A binder at this site on the propanediol utilization polyhedral body protein PduB must cover exposed nonpolar side chains while accommodating the charged groups beside them. Burying the former is generally favorable, whereas burying the latter without a partner carries a cost. All structures and outcomes here are computed, and none has been confirmed by experiment.

Target sequence: MSFRAIPKAARATVSLIILGGNDVSDVKRGIEVALKELDRTFGDVYGNEAGHIELQYTARASYALEKAFGAPIGRACGIIVGAPASVGVLMADTALKSANVEVVAYSSPAHGTSFSNEAILVISGDSGAVRQAVISAREIGKTVLATLGAEPKNDRPSYI

Starting minibinder: HYSEERKKQIKLIVGIMILRFLRGVKSDESDDEYLLSIIDKGTASLKNNLGMSEEDAEEIRSKFLEAKENKDDLEKVFEILAEILDLNERIMQ

Here is the predicted structure of the unmutated complex.
């Protein structure tokens, strides 16, 4: 069954919930709001029998993205996943070569840190640059999957 | 005590667990088995690849299981996922 993320044209502006009390409940409420905004900006997921790719983009990272990934608040954030790891590495390389962006985090089986046989890149920077990097990664990932298997579908990836 | 590099790695894995969990909860075809697979593979990575103690990894796993038990209440899911982020921060201190 295909899963569709929030339409690409419906980009959430991450609300600025940094005005905080020192109360723990105020911090949790701020995170909850930021997670709801992130949820509304779900990206693309594509897969076939050869693997899967996952893309996420937001134009302004919130407190939740900083908490979860270390992404600088107020700058764009992109998350790029490719499986098998060879696909993910190519996607990451393509993203970094396509635009002037900063690496926030990277994980791969070579680092002994990934979920499974996949590579994960988190990037930050200017909104146009990050968007271009994510799109370039998506296109090369789809192309490689289509070479290795059937036309990739916008499907839920298997983690089993 | 984790190095700063290891803290980044732990944050990344927990963050990806959260994103995949949210994606799974919103799927009309999501079932407990699918959500469990995300939880189990992620906590195994935290333990086996990143050196998290059994006790700490189980604490994270337990919170994700609580979120799964509330999968039909998205507001509750967000609240629990926020608690997971706070918990992970405390574990890494």
């Amino acid at each position: 069954m295909s899963f569709r993320a929030i339409p690409k044209a419906a980009r959430a502006t991450v609300s600025l919930i940094i005005l905080g009390g020192n109360d723990v409940s105020d911090v949790k409420r701020g995170i909850e709001v930021a997670l709801k905004e992130l949820d509304r900006t779900f990206g693309d997921v594509y897969g076939n029998e050869a693997g899967h790719i996952e893309l996420q983009y937001t134009a302004r990272a919130s407190y939740a993205l900083e908490k979860a990934f270390g992404a600088p608040i107020g700058r764009a954030c992109g998350i790029i996943v490719g499986a098998p790891a060879s696909v993910g590495v190519l996607m990451a390389d393509t993203a970094l070569k396509s635009a002037n962006v900063e690496v926030v985090a990277y994980s791969s089986p070579a680092h002994g840190t990934s979920f499974s046989n996949e590579a994960i890149l988190v990037i930050s920077g200017d909104s146009g640059a990050v968007r271009q990097a994510v799109i370039s990664a998506r296109e090369i990932g789809k192309t490689v999957l289509a070479t290795l298997g059937a036309e990739p579908k916008n499907d839920r990836p298997s983690y089993i | 005590h984790y190095s700063e590099e290891r803290k980044k790695q732990i944050k990344l894995i927990v963050g990806i667990m959260i994103l995949r969990f949210l994606r799974g909860v919103k799927s009309d075809e999501s079932d407990d088995e699918y959500l469990l697979s995300i939880i189990d593979k992620g906590t195994a990575s935290l333990k086996n690849n990143l050196g998290m103690s059994e006790e700490d990894a189980e604490e994270i796993r337990s919170k994700f299981l609580e979120a799964k038990e509330n999968k039909d209440d998205l507001e509750k899911v967000f609240e629990i996922l926020a608690e997971i982020l706070d918990l992970n921060e405390r574990i890494m201190q």

Binder helix 1 initially lies across target F69, F115 and I120, flanked by helices 2 and 4. Every swap is in the binder, and each variant is made from and compared with the template, the best design so far.

## Variant 1: E29N, F78Y

Binder E29 grazes target R156, and binder F78 rests on target L35 and K36. The variant is predicted to bind about as tightly as the template, which is retained. N29 has no stable partner, while Y78 keeps the packing and adds a hydrogen bond to target D39. That bond may merely repay the cost of taking its polar groups out of water.

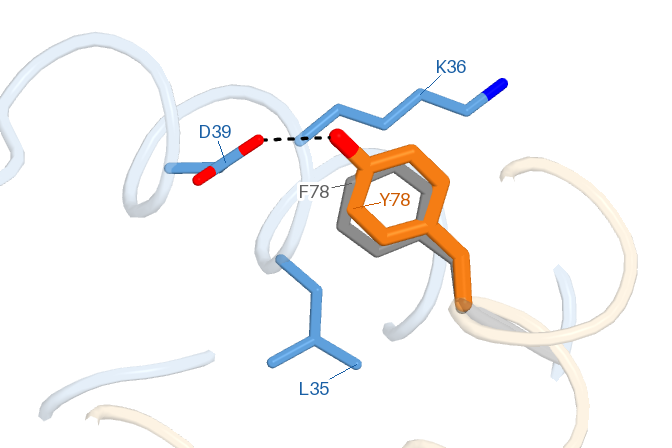
F78Y near target L35, K36 and D39, with the old side chain in gray, the new one in orange and target residues in blue. Only one of the repeated predictions is pictured each time, with dashes for its possible hydrogen bonds; a bond that most other predictions lack is treated as absent in the text.

## Variant 2: Y34E, L85E

Binder Y34 lies against target R156, and binder L85 against target K67 and A68. Under these swaps, predicted binding is worse, and neither is kept. The pose shifts, E34 disengages and E85 only skims the surface. Glutamate could in principle pair with the nearby positive charges, but here it seems a poor substitute for nonpolar packing.

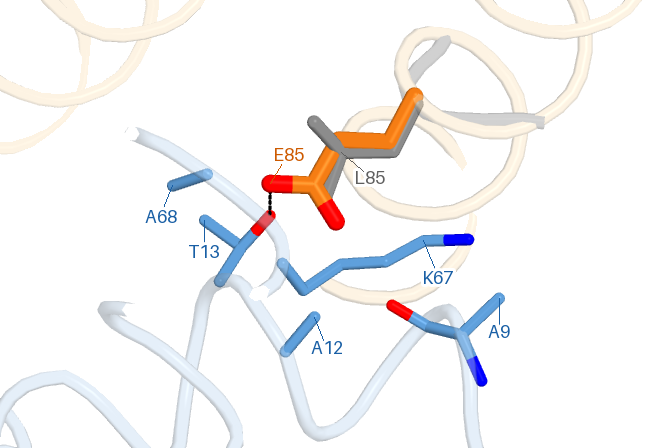
L85E near target A12, K67 and A68, with the old binder overlaid on the new pose.

## Variant 3: I16M, S27T, M92R

Binder I16 sits among target F69, F115 and I120. Binder S27 brushes target R156, and M92 has no lasting contact. Predicted binding moves upward, and this variant becomes the template.

The binder repositions, with M16 on target F69 and I120 and binder K11 reaching target F69. Binder K26 loses its salt bridge to target D39, and neither T27 nor R92 engages the target. Flexible, unbranched methionine may settle more easily into the hydrophobic patch, although its contribution is not isolated.

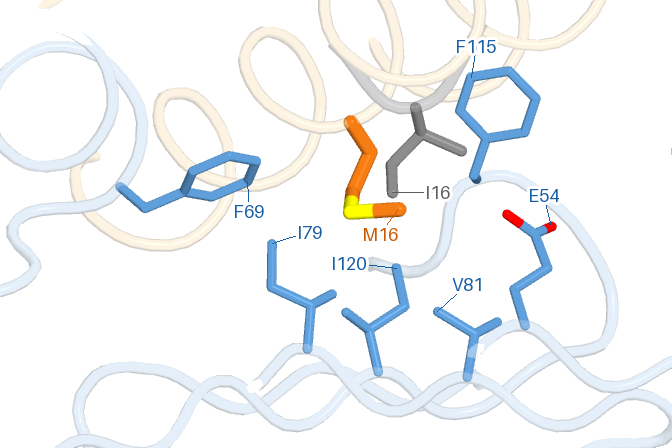
I16M among target F69, I79, F115 and I120.

## Variant 4: K26V, A82M

Neither binder K26 nor A82 has a steady partner in the current template. Given these swaps, predicted affinity rises, and both are carried forward in a new template.

The pose changes again, placing V26 on target F3 and M82 on target A64. Binder L19, L22 and T27 gain contacts with target L19, I18 and R11, respectively. The pair probably helps by presenting nonpolar surface to the target's N-terminal region and the helix bearing A64.

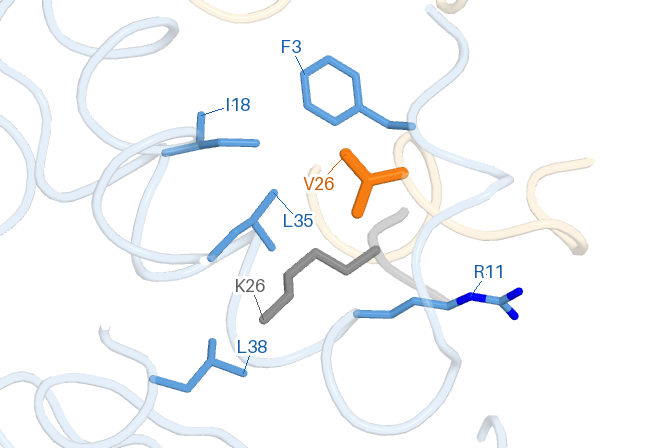
K26V near target F3, R11 and I18.

## Variant 5: L22F, D72Q, L85D

Binder L22 fits against target S15, I18 and L19, binder D72 pairs with target R4, and binder L85 covers target K67 and A68. The prediction shows a large fall in affinity, so the template stands.

In a shifted pose, F22 moves to target L16 and L35, Q72 loses the salt bridge, and D85 forms one with target K67. Binder Q9 also gives up its hydrogen bonds. The bulkier ring or the lost charge pair may unseat the binder, and an acid at position 85 again accompanies a decline.

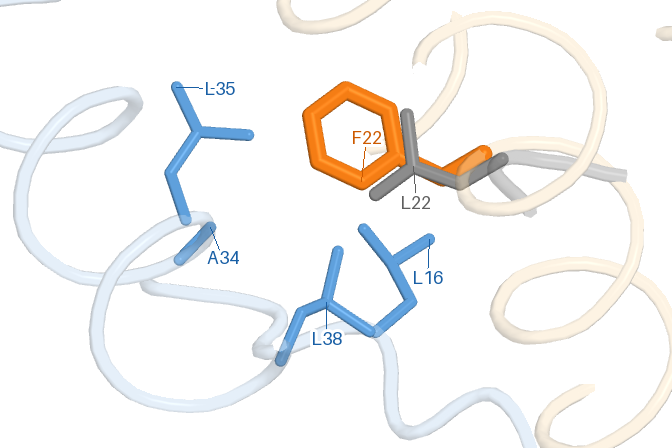
L22F near target L16, L35 and L38, with the old binder overlaid on the new pose.

## Variant 6: R6Q, E29D, N49D

Binder R6 has no stable contact. Binder E29 packs against target R156 and makes a backbone hydrogen bond with it, close to the like charge of target D155. Binder N49 hydrogen-bonds to the backbone of target G112. The modelled hold is neither clearly firmer nor looser, and the template is unchanged.

Q6 stays free and both aspartates touch the target only lightly. New salt bridges, from binder D28 to target R4 and binder E89 to target K67, may offset the losses.

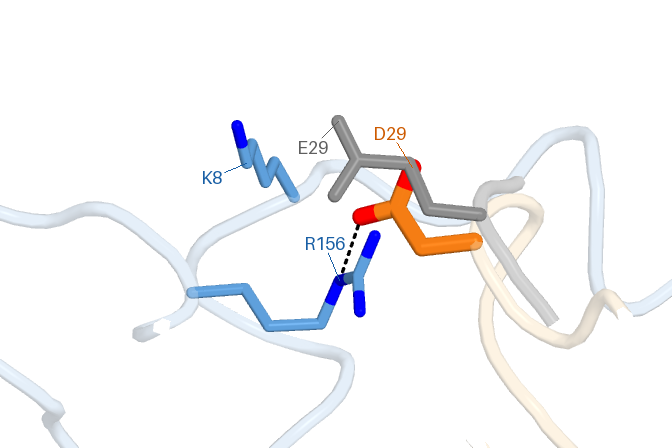
E29D near target K8 and R156.

## Variant 7: D28G, E29D, F78L

Binder D28 forms a salt bridge with target R11, and binder E29 meets target R156. Binder F78 now lies on target I18, V24 and A64. The variant is predicted to bind less tightly and is set aside. None of the new residues holds a steady contact. Because E29D is tolerated in variant 6, the lost charge pair or aromatic ring is the likelier cause.

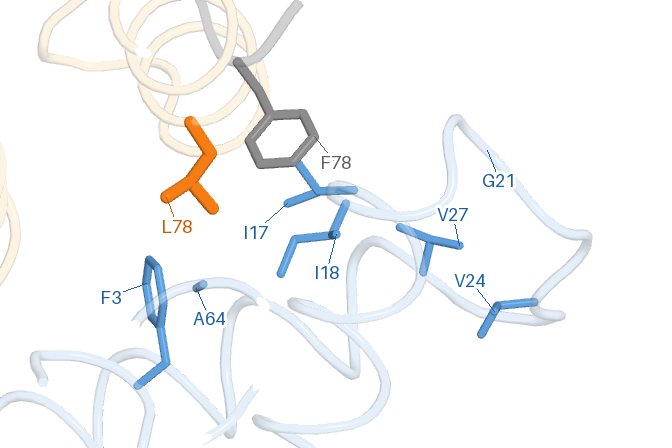
F78L near target I18, V24 and A64.

## Variant 8: D31S, N49D

Binder D31 makes glancing contact with target R156, while binder N49 bonds to target G112. Predicted binding is essentially unaffected, leaving the template in place. S31 has no partner, and D49 touches target T113 and hydrogen-bonds to the backbone of target S114. This target loop appears to offer interchangeable sites for a small polar side chain.

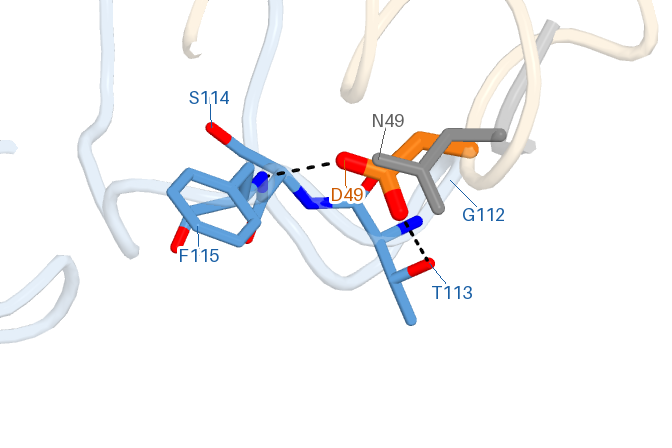
N49D beside target G112, T113, S114 and F115.

## Variant 9: N49D, E69A

Binder N49 again starts on target G112, and binder E69, in helix 3, has no regular partner. Computed affinity shows no clear direction, and the swaps are not adopted. D49 lies against target G112 and T113, and A69 stays off the interface. Binder Q9 loses its hydrogen bonds here too, which suggests that their loss alone does not explain variant 5.

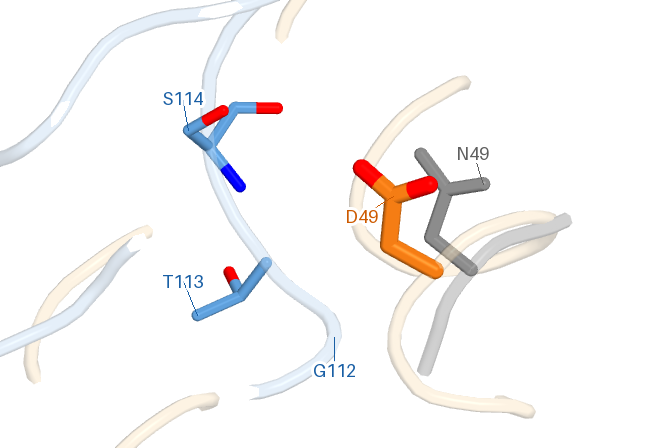
N49D beside target G112, T113 and S114.

## Variant 10: R20M, D28N, E29K

Binder R20 forms salt bridges with target E54 and E118, packs against target F115 and Y159, and hydrogen-bonds to the latter. Binder D28 and E29 meet target R11 and R156, respectively. With these swaps, predicted binding drops steeply, and the template is kept.

The pose shifts, M20 retains only target F115, and N28 disengages. K29 pairs with target D155, but relieving the like-charge contact is evidently insufficient. Leaving the target glutamates without R20 is a plausible major cost.

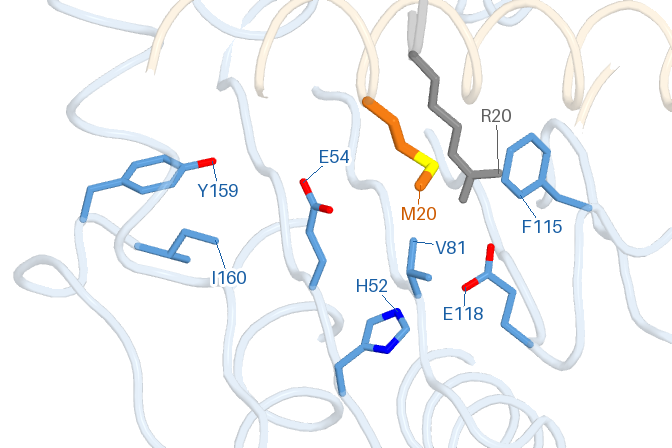
R20M among target E54, F115, E118 and Y159.

## Variant 11: L12G, R20I, F78M

Binder L12 nestles among target F69, A105, Y106, S107 and I120. Binder R20 pairs with target E54 and E118, and binder F78 covers target I18, V24 and A64. The variant registers a large predicted loss and is discarded. No reliable pose emerges, so new contacts cannot be assigned. Glycine removes a hydrophobic side chain and tends to destabilize helices, while isoleucine cannot replace a charge, but these effects cannot be separated from F78M.

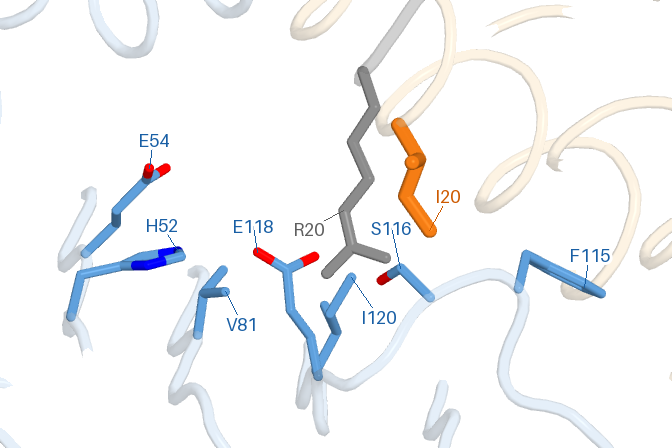
R20I near target E54, F115, E118 and I120.

## Variant 12: Y34H, F78P

Binder Y34 rests on target R156, and binder F78 on target I18, V24 and A64. Judged against the template, which remains, the predicted hold is looser. H34 preserves its contact, whereas P78 only grazes target I18. Proline offers less surface and lacks the backbone NH used in a helix, so it may also distort binder helix 4.

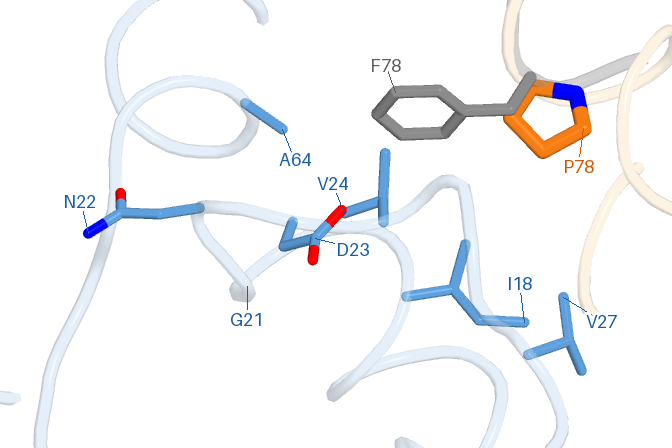
F78P near target I18, V24 and A64.

## Variant 13: R23L, V26Q, E79I

Binder R23 lies along target A12 and V45 and forms a salt bridge with target E54. Binder V26 touches target F3, and binder E79 has no steady contact. The complex is predicted to be less tight, and the swaps are dropped.

L23 keeps only target A12. Q26 retains target F3 and hydrogen-bonds to target R11 and S15, while I79 reaches target V24. These additions apparently fail to make up for the lost arginine, though no swap is tested alone.

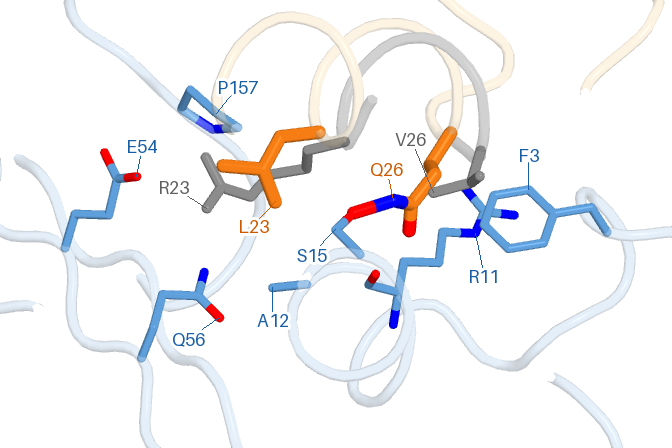
R23L and V26Q near target F3, R11, A12, S15 and E54.

## Variant 14: Y34F, L50V, E75V

Binder Y34, L50 and E75 contact target R156, T113 and V24, respectively. Under these swaps, modelled binding is worse, so the template carries on. F34 keeps target R156 and adds Y159, but V50 disengages and V75 only skims target V27 and I31. The binder also loses contacts with target F3 and R4. Valine may be too short at these positions, and its branching is less suited to helices.

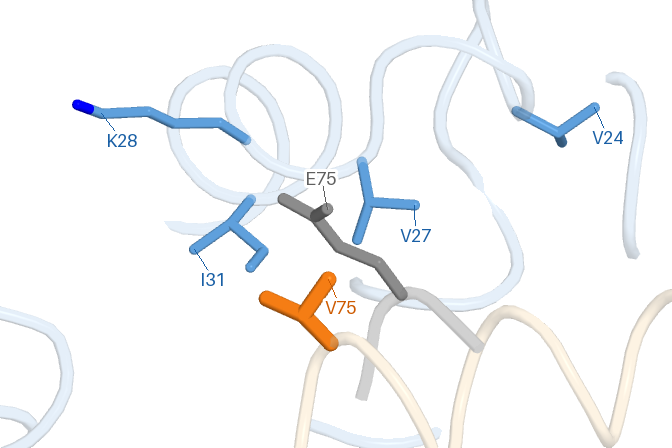
E75V near target V24, V27 and I31.

## Variant 15: M16P, L19W

Binder M16 contacts target F69, I79 and I120, and binder L19 contacts target L19 and F69. Predicted affinity moves sharply downward, and neither swap is kept.

P16 still touches target F69 and I120, and W19 spreads over target E54, F69, I79 and V81, but binder L12 loses target F69. Proline probably disturbs helix 1, and the large indole may crowd the patch or the charge of target E54.

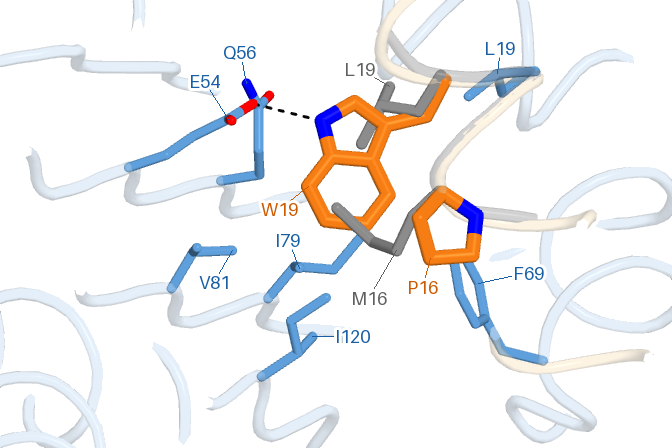
L19W and M16P among target L19, E54, F69, I79, V81 and I120.

## Variant 16: E75R, F78L

Binder E75 touches target V24, as does binder F78, which also covers target I18 and A64. Given these swaps, predicted binding drops, and the template is retained.

R75 hydrogen-bonds to the backbone of target S25 and lies against S25 and V27. L78 moves to target L19, while binder L19 and L22 lose their contacts with that residue. As in variant 7, leucine seems unable to fill the ring's place, although E75R may contribute.

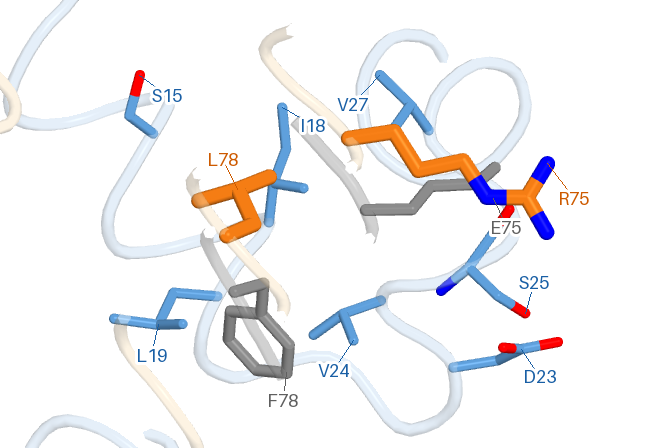
F78L and E75R near target I18, L19, V24, S25 and V27.

## Variant 17: R20L, L74M

Binder R20 bridges target E54 and E118, and binder L74 sits against target F3 and I18. The prediction flags a large loss of affinity, and the template stays. The pose is too uncertain to describe new contacts. Every nonpolar replacement of R20 accompanies a steep decline, which points to the arginine as an anchor, though other swaps are present each time.

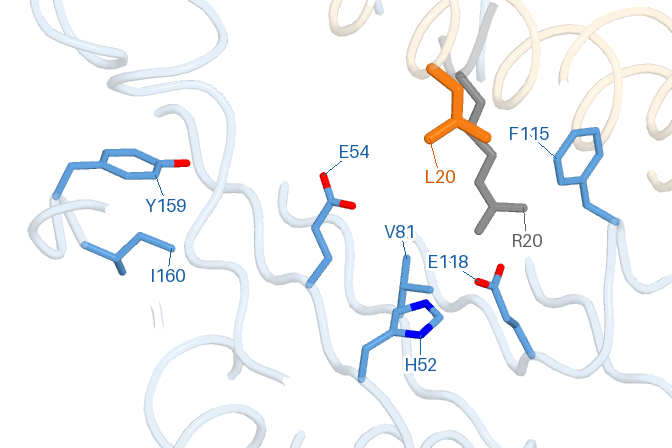
R20L near target E54, F115, E118 and Y159.

## Final design and site preferences

The best design overall is variant 4, carrying I16M, K26V, S27T, A82M and M92R. It is predicted to bind far better than the starting minibinder, with a confidently modelled interface.

Final sequence: HYSEERKKQIKLIVGMMILRFLRGVVTDESDDEYLLSIIDKGTASLKNNLGMSEEDAEEIRSKFLEAKENKDDLEKVFEILMEILDLNERIRQ

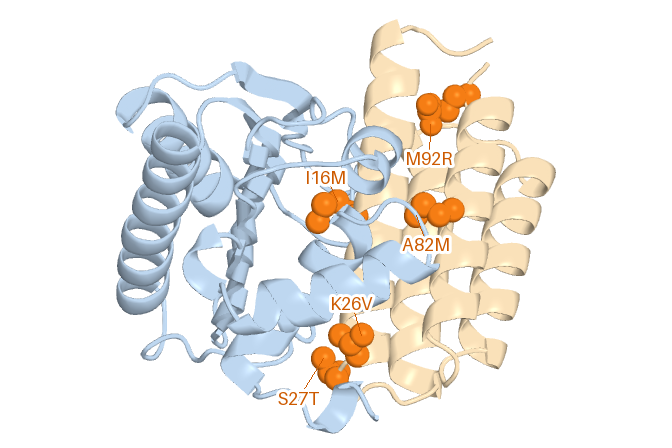
The whole final complex, with the target in pale blue, the binder in pale orange and side chains that differ from the start as orange spheres.

The predictions favor an intact binder helix 1, with aliphatic L12, M16 and L19 over the target patch around F69 and I120. Beside them, they favor arginine at binder positions 20 and 23, facing target E54 and, for R20, E118. Binder L22, V26 and L74 extend the nonpolar surface over target F3, I18 and L19. Helix 4 appears best served by an aromatic ring at position 78, methionine at 82 and leucine at 85. Acidic binder D28 and D72 complement target R11 and R4, whereas binder position 49 accepts either asparagine or aspartate.

Because swaps always occur together, these preferences remain inferences. The predictions disfavor nonpolar replacements for the arginines at 20 and 23, proline or glycine within the contacting helices, larger rings at 19 and 22, and acids at 85. They also suggest that a new hydrogen bond or salt bridge at the rim is seldom worth the loss of established packing or charge pairs.